Student: The target is a DUF1508 domain-containing protein from Nitrospirota: MTQSVTYKGYTIQPAPRHLVDTGQWELNVFISWITEDGEDSRHFVKTGRYATEEEATAQCIVYGRQIVDGQVPGSSVG

The starting design is an antibody Fv: VH: EVQLVESGGGLIQPGGSLRLSCVVSGFTRKNYHMSWIRQAPGKGLEWVSVISYGDIREYADSVKGRFTISRDSSQNTLYLQMNSLRAEDTAVYYCARDMLDGAAWGQGTLVTVSS VL: DIQMTQSPSPLSASVGDRVTITCQASQDIFIFVNWYQQKPGKAPKLLIHDTNTLQAGVPSRFSGSGSGTDFTFTISSLQPEDIATYYCQQDLNDPLTFGGGTKVEIK

Predicted structure:
């Protein structure tokens, strides 16, 4: 169960997925925003090791914020 | 090293308009989020609006439709256009850089909305 | 909107005391709480972001903890210069909202 959040006018949708084979989490993050042409959306992903889905969800939100802030090389919403 | 200076506050009657300015200096990067936060006299803090470096804008419900945030990146200036002002808009208005590496705040400009 | 309920307010303590301020969110905000200090006549200053991460230059006597809906801000040994009003603020979802503030005084 994942819940979207609004950050700086962007919608961040966390979608963490547990990777059974590696014991890691795939932090899937969808970021969307409204333009004159309608809704734009981008998908970003990274992996990490976390104890719970709740922790992975929080880290998805952290990751999405970093992308919106322009702090992730090669990943942006602008 | 980052400096933010607000101006444009003053005394205005209800229904009036004001435009606040915030001049930003000391930045080496052009891409930053900017926010307006206000504080009514003797009261707590209230977030008013944000503009992202991608020019996405968000407003508090209490000001939506009346206030417009904008910026002129060539002048490093943030604006808040305030229309249809009400007594409850009376506050010190701060501009702030809203970044994970720390928020920098100006010293504020007072807006008083009174008959 | 996410409401932030802050207590106590006001708070009186002696120099050297451990001061604890709590903040409760109206819904789960995971770790996304910030803490600000505001001295009279000054703009607020961010001390802690994301529950427990201190801003550069902030003394180590300041700390934070919690998750979910219940968060705590602590001054381990109150100093005279810590007289200020302290605010929690949720940073999960726009619009960002603040607690009502806790004025810390020396008794």
């Amino acid at each position: 169960m994942t819940q979207s959040v609004t950050y700086k006018g962007y919608t961040i949708q966390p979608a963490p997925r547990h990777l059974v084979d590696t014991g890691q989490w795939e932090l899937n993050v969808f970021i969307s925003w409204i333009t004159e042409d309608g809704e734009d959306s981008r998908h970003f992903v990274k992996t990490g090791r976390y104890a719970t889905e709740e922790e992975a969800t929080a880290q998805c939100i952290v990751y999405g914020r970093q992308i919106v802030d322009g702090q992730v090389p090669g990943s942006s919403v602008g | 090293e980052v400096q933010l200076v607000e101006s444009g506050g003053g005394l205005i009657q209800p229904g009036g308009s004001l435009r606040l300015s915030c001049v930003v200096s000391g930045f080496t990067r052009k891409n930053y989020h900017m926010s307006w936060i206000r504080q009514a006299p003797g009261k707590g803090l209230e977030w008013v609006s944000v503009i992202s470096y991608g020019d996405i804008r968000e407003y508090a419900d209490s000001v939506k439709g009346r206030f417009t945030i904008s910026r002129d990146s060539s002048q490093n200036t943030l604006y808040l256009q305030m229309n249809s002002l009400r007594a409850e808009d009376t506050a010190v208005y701060y501009c702030a850089r809203d970044m994970l590496d720390g928020a920098a705040w100006g010293q504020g400009t007072l807006v008083t909305v009174s008959s | 909107d996410i409401q932030m309920t802050q207590s106590p307010s006001p708070l009186s303590a002696s120099v050297g005391d451990r001061v604890t301020i709590t903040c409760q969110a109206s819904q789960d905000i995971f770790i996304f709480v910030n803490w600000y200090q505001q001295k009279p006549g000054k703009a607020p200053k961010l001390l802690i972001h994301d529950t427990n991460t201190l801003q550069a230059g902030v003394p180590s006597r300041f700390s934070g903890s919690g998750s979910g809906t219940d968060f705590t801000f602590t001054i381990s040994s109150l100093q005279p210069e810590d007289i200020a009003t302290y605010y929690c603020q949720q940073d999960l979802n726009d619009p960002l909202t603040f607690g009502g503030g806790t004025k810390v005084e020396i008794k």

How does it sit, with the heavy chain (HC) and light chain (LC) each numbered sequentially?

Tutor: HC H33, V50 and D98 surround target K8, with D98 forming a salt bridge. LC F30 and F32 lie on the target helix around I61, LC D91 pairs with R65, and LC N93 and D94 hydrogen-bond to the backbone at T6. All structures and outcomes here come from computation, with no experimental test.

Student: What does HC Y53->T / LC D91->I do? The tyrosine touches target V68, D69 and G70, bonding to G70's backbone, and the aspartate holds R65.

Tutor: The pair is predicted to impair binding severely, and no reliable pose emerges. Losing a ring or a salt bridge could each be costly, but the effects cannot be separated. The start remains the incumbent, our best design so far.

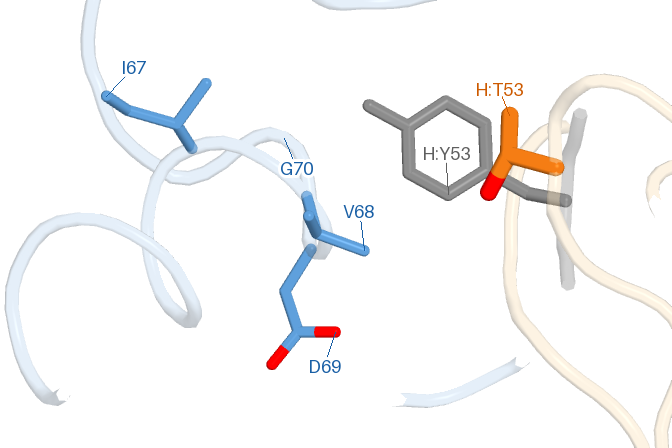
HC Y53->T beside target V68, D69 and G70, with the old side chain gray, the new one orange and the target blue. Here and below, any dashes link polar atoms that lie close in one sampled model; the discussion ignores those that don't recur across predictions.

Student: And HC G54->R, where the glycine only grazes target Y10?

Tutor: This is predicted to improve binding, and it becomes the incumbent. The arginine bonds to the backbone of target V77 and rests against G78, while HC S52 loses Y10 and HC I56 loses W33. Its length probably lets it reach a loop that glycine cannot.

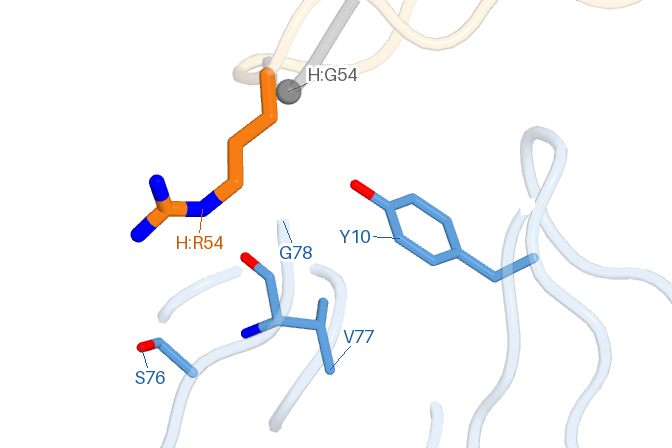
HC G54->R with target Y10, V77 and G78.

Student: What about HC R29->S / LC D91->F? The arginine brushes target Q71, and the aspartate pairs with R65.

Tutor: Together they are predicted to impair binding greatly, leaving no trustworthy pose. Phenylalanine cannot keep the salt bridge, which makes it the likelier cause, though the design does not isolate it.

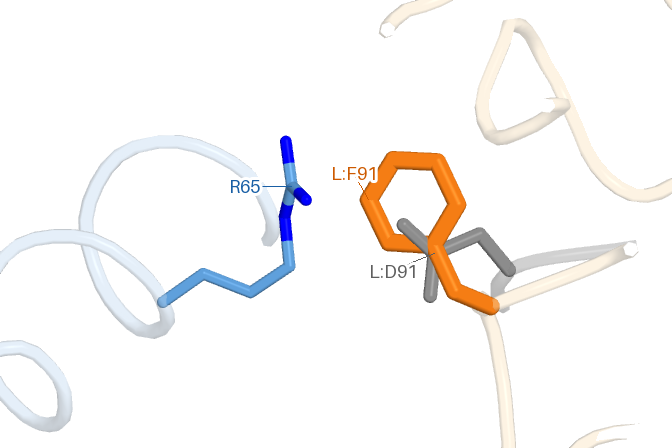
LC D91->F with target R65.

Student: Take HC R29->S / HC Y53->E. The arginine has its faint contact with target Q71, and the tyrosine now lies against D69 and G70.

Tutor: Here too the design is predicted to impair binding sharply, with no dependable pose. Glutamate would trade a ring for a negative charge near D69, a plausible penalty, but two things change at once.

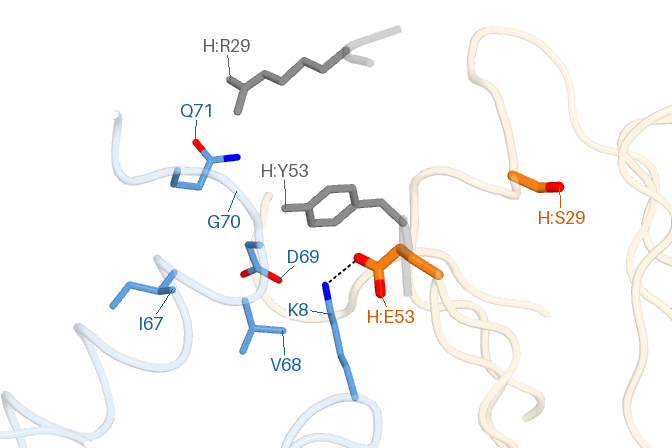
HC Y53->E / HC R29->S with target D69, G70 and Q71.

Student: LC N93 hydrogen-bonds to the backbone of target T6. What happens with LC N93->D?

Tutor: The replacement is predicted to improve binding and joins HC R54 in the incumbent. Aspartate keeps the T6 bond and adds contact with target V5, so a snugger fit against this strand may be the reason.

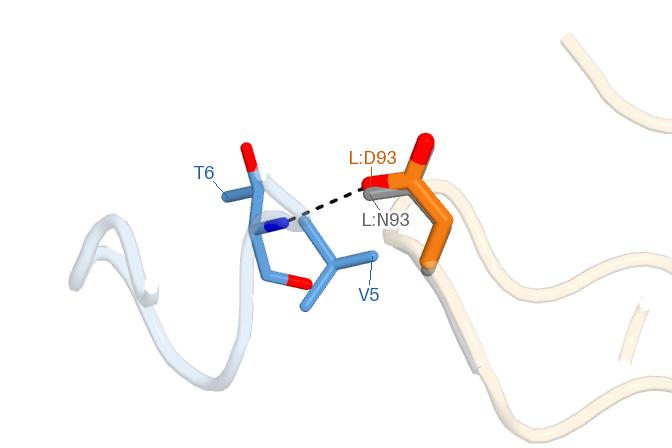
LC N93->D with target V5 and T6.

Student: How does LC F32->W fare? The phenylalanine covers target A58, I61, V62 and R65.

Tutor: Predicted binding is about unchanged, so the incumbent stays. Tryptophan keeps I61, V62 and R65 but gives up A58, and LC F30 slips off E54 and T57. The larger ring seems to fit without adding useful coverage.

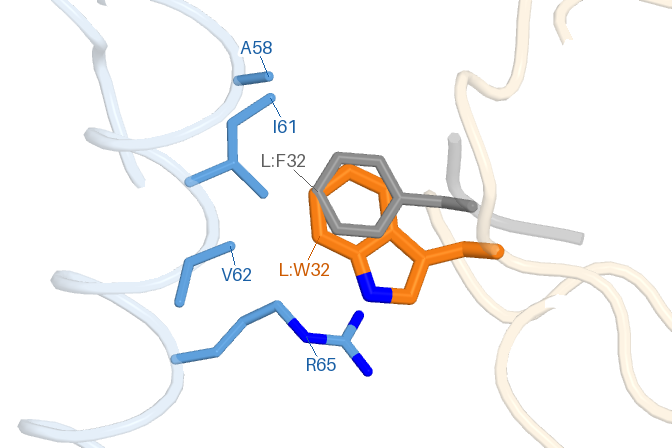
LC F32->W with target A58, I61, V62 and R65.

Student: And LC L92->F? The leucine touches target V5 and I61, and its backbone bonds to R65.

Tutor: The prediction hardly moves, and leucine stays. Phenylalanine keeps V5 and I61 but loses the R65 bond. LC F30 and F32 shed some helix contacts while HC S52 and I56 regain Y10 and W33, so gains and losses may cancel.

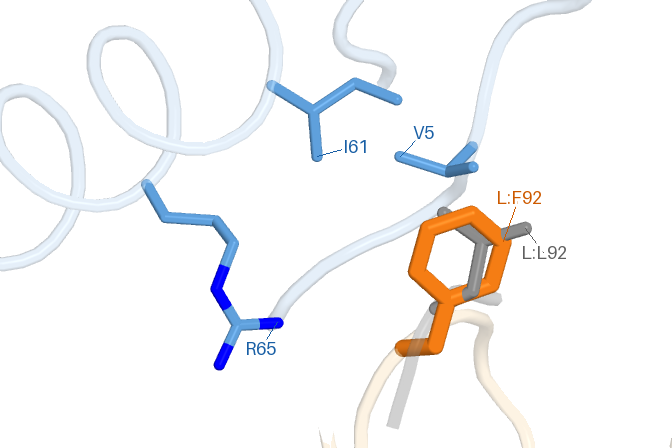
LC L92->F with target V5, I61 and R65.

Student: What of LC D93->T, where the aspartate meets target V5 and the T6 backbone?

Tutor: It leaves predicted binding much as it is, and aspartate is retained. Threonine makes the same contacts without a charge, which suggests that a small polar side chain fitting V5 and T6 matters more than acidity.

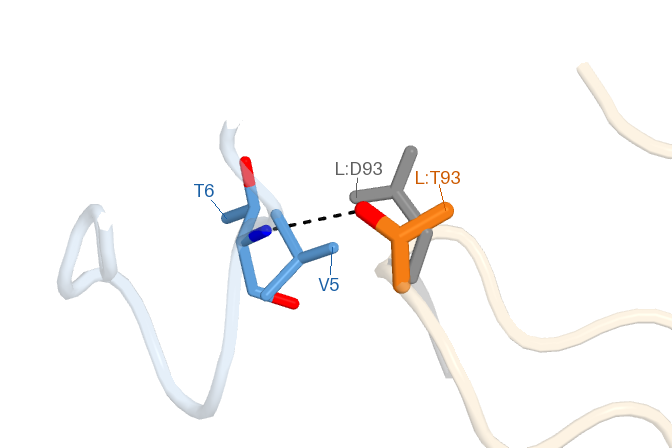
LC D93->T with target V5 and T6.

Student: LC F30 stretches over target E54, T57, A58 and I61. What does LC F30->I do?

Tutor: No real change in binding is predicted, so the incumbent stands. Isoleucine keeps only A58 and I61, and LC F32 loses both of those, though HC contacts with Y10 and W33 return. A fairly bulky hydrophobic group apparently suffices here.

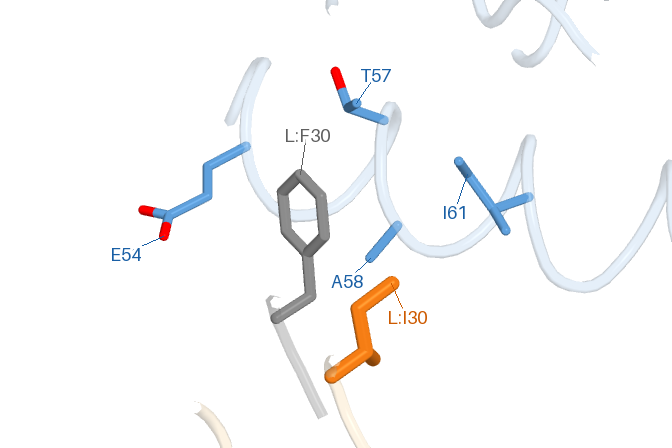
LC F30->I with target E54, T57, A58 and I61.

Student: And HC R54->S, given that the arginine bonds to target V77's backbone and touches G78?

Tutor: Serine is predicted to impair binding, so arginine stays. The new side chain only skims Y10 and V77. Like glycine, it is probably too short to engage that loop.

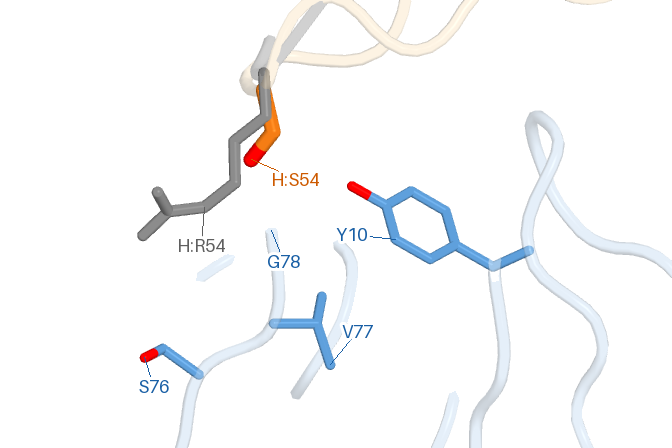
HC R54->S with target Y10, V77 and G78.

Student: What about LC F30->P, at the phenylalanine spanning target E54, T57, A58 and I61?

Tutor: That replacement is predicted to impair binding and is dropped. Proline scarcely reaches A58, LC F32 loses A58, and LC L92 loses its R65 bond. Unlike isoleucine, proline seems to offer the helix too little surface, and it may also constrain the binder's loop.

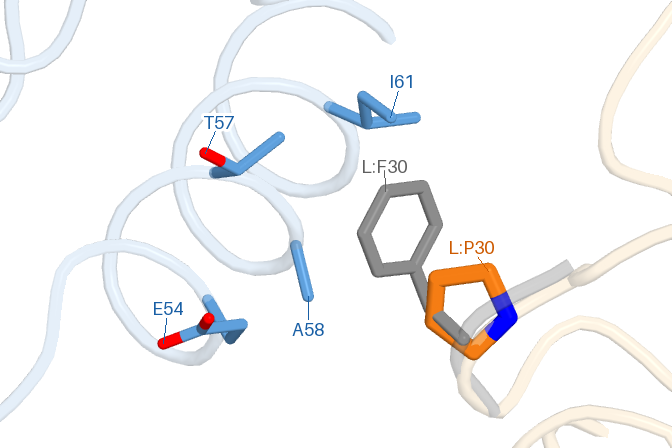
LC F30->P with target E54, T57, A58 and I61.

Student: Consider HC R29->S / LC D94->E. The arginine grazes target D69 and Q71. The aspartate rests on T6, pairs with it backbone to backbone, and bonds to K8's backbone.

Tutor: This combination is predicted to improve binding, and both replacements enter the incumbent. Serine makes no lasting target contact. Glutamate keeps the aspartate's bonds, adds one to G9's backbone, and lies against Y7 and K8, while HC E58 shifts from G9 to T6. The extra reach may help, though neither replacement is seen alone. Since serine is tolerated here, its earlier partners look more suspect.

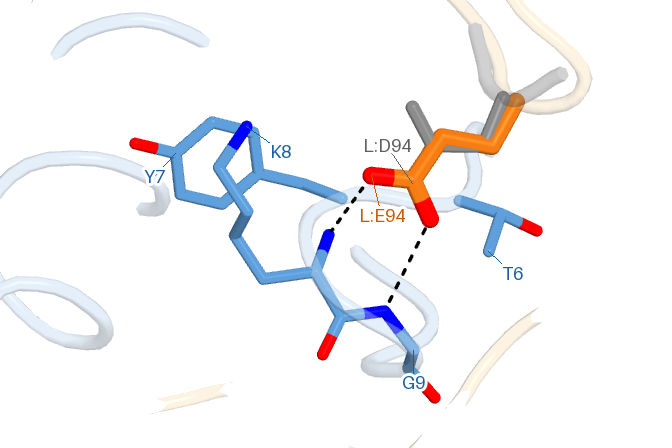
LC D94->E with target T6, Y7, K8 and G9.

Student: HC I56 sits against target G9, Y10 and W33. What follows from HC I56->G?

Tutor: Glycine is predicted to impair binding heavily, so isoleucine stays. The position no longer holds any steady contact, and a new bond from HC Y53 to target V68's backbone does not compensate. Removing the side chain probably uncovers the aromatic patch and loosens the binder's loop.

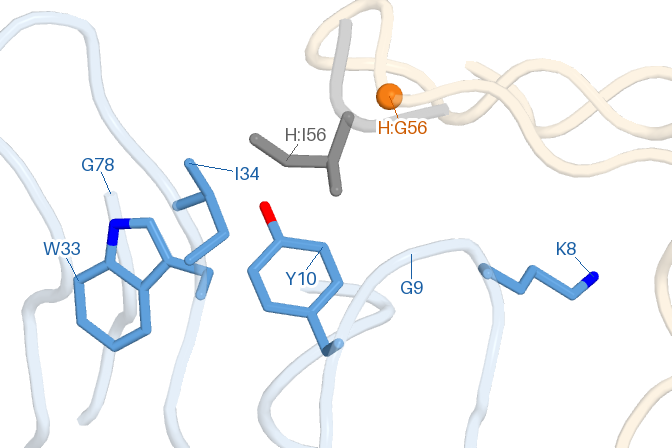
HC I56->G with target G9, Y10 and W33.

Student: And LC F32->M / LC E94->K? The phenylalanine covers target A58, I61, V62 and R65, and the glutamate runs along T6 to G9.

Tutor: These are predicted to impair binding drastically, and no credible pose remains. Methionine gives up the flat ring, while lysine would put a positive charge near target K8. Either or both could be responsible.

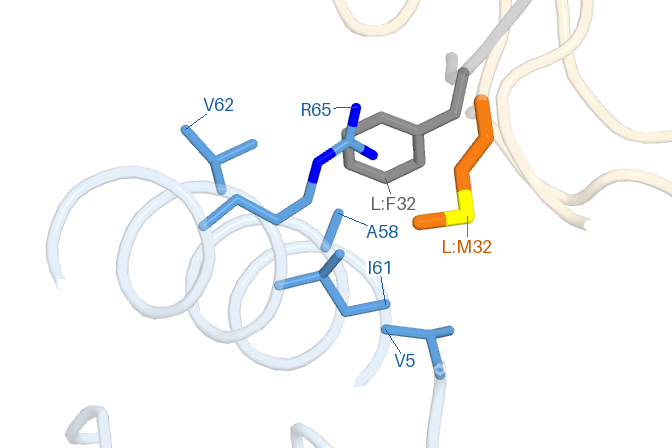
LC F32->M with target A58, I61, V62 and R65.

Student: What does HC Y53->K do, with the tyrosine now resting on target D69?

Tutor: Even alone, it is predicted to impair binding by a wide margin. Lysine bonds to D69's backbone but forms no salt bridge, and HC D98 ends up close to the like-charged D69. Every design that removes this tyrosine fares badly, so its ring probably matters more than a complementary charge.

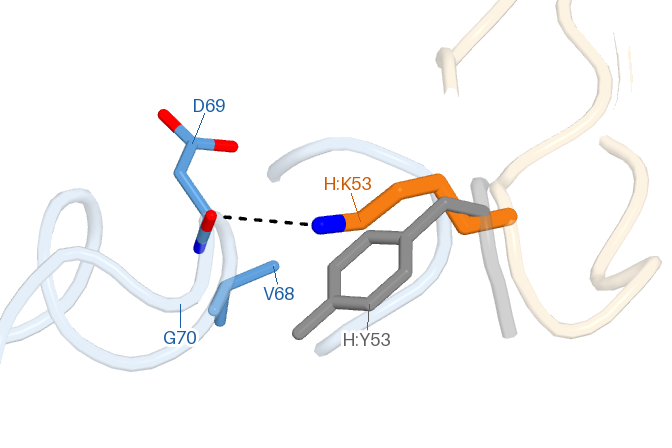
HC Y53->K with target V68, D69 and G70.

Student: Which design is best overall?

Tutor: The incumbent carrying HC R29->S / HC G54->R / LC N93->D / LC D94->E, which is predicted to improve binding greatly over the start and has a confidently modelled interface.

Its sequence is: VH: EVQLVESGGGLIQPGGSLRLSCVVSGFTSKNYHMSWIRQAPGKGLEWVSVISYRDIREYADSVKGRFTISRDSSQNTLYLQMNSLRAEDTAVYYCARDMLDGAAWGQGTLVTVSS VL: DIQMTQSPSPLSASVGDRVTITCQASQDIFIFVNWYQQKPGKAPKLLIHDTNTLQAGVPSRFSGSGSGTDFTFTISSLQPEDIATYYCQQDLDEPLTFGGGTKVEIK

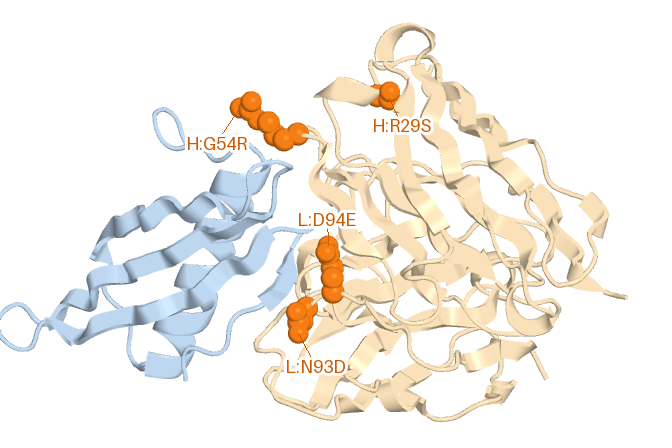
The whole final complex, with the target pale blue, the binder pale orange and side chains that differ from the start as orange spheres.

Student: So what does this target want from a binder?

Tutor: The predictions favor hydrophobic cover on the target helix around A58, I61 and V62: phenylalanine or isoleucine at LC 30, an aromatic at LC 32, and leucine or phenylalanine at LC 92. Extra bulk brings no gain.

Along target V5 to G9, they favor hydrogen bonds to the backbone, from aspartate or threonine at LC 93 and probably glutamate at LC 94. Target K8 and R65 pair with HC D98 and LC D91, although D98 is never varied and D91 only alongside another replacement.

On the HC side, they favor tyrosine at 53 against target D69, a long arginine at 54 reaching G78, and isoleucine at 56 over Y10 and W33. They argue against short side chains at HC 54, glycine at HC 56, lysine at HC 53 and proline at LC 30, and less certainly against removing the acids at LC 91 and 94.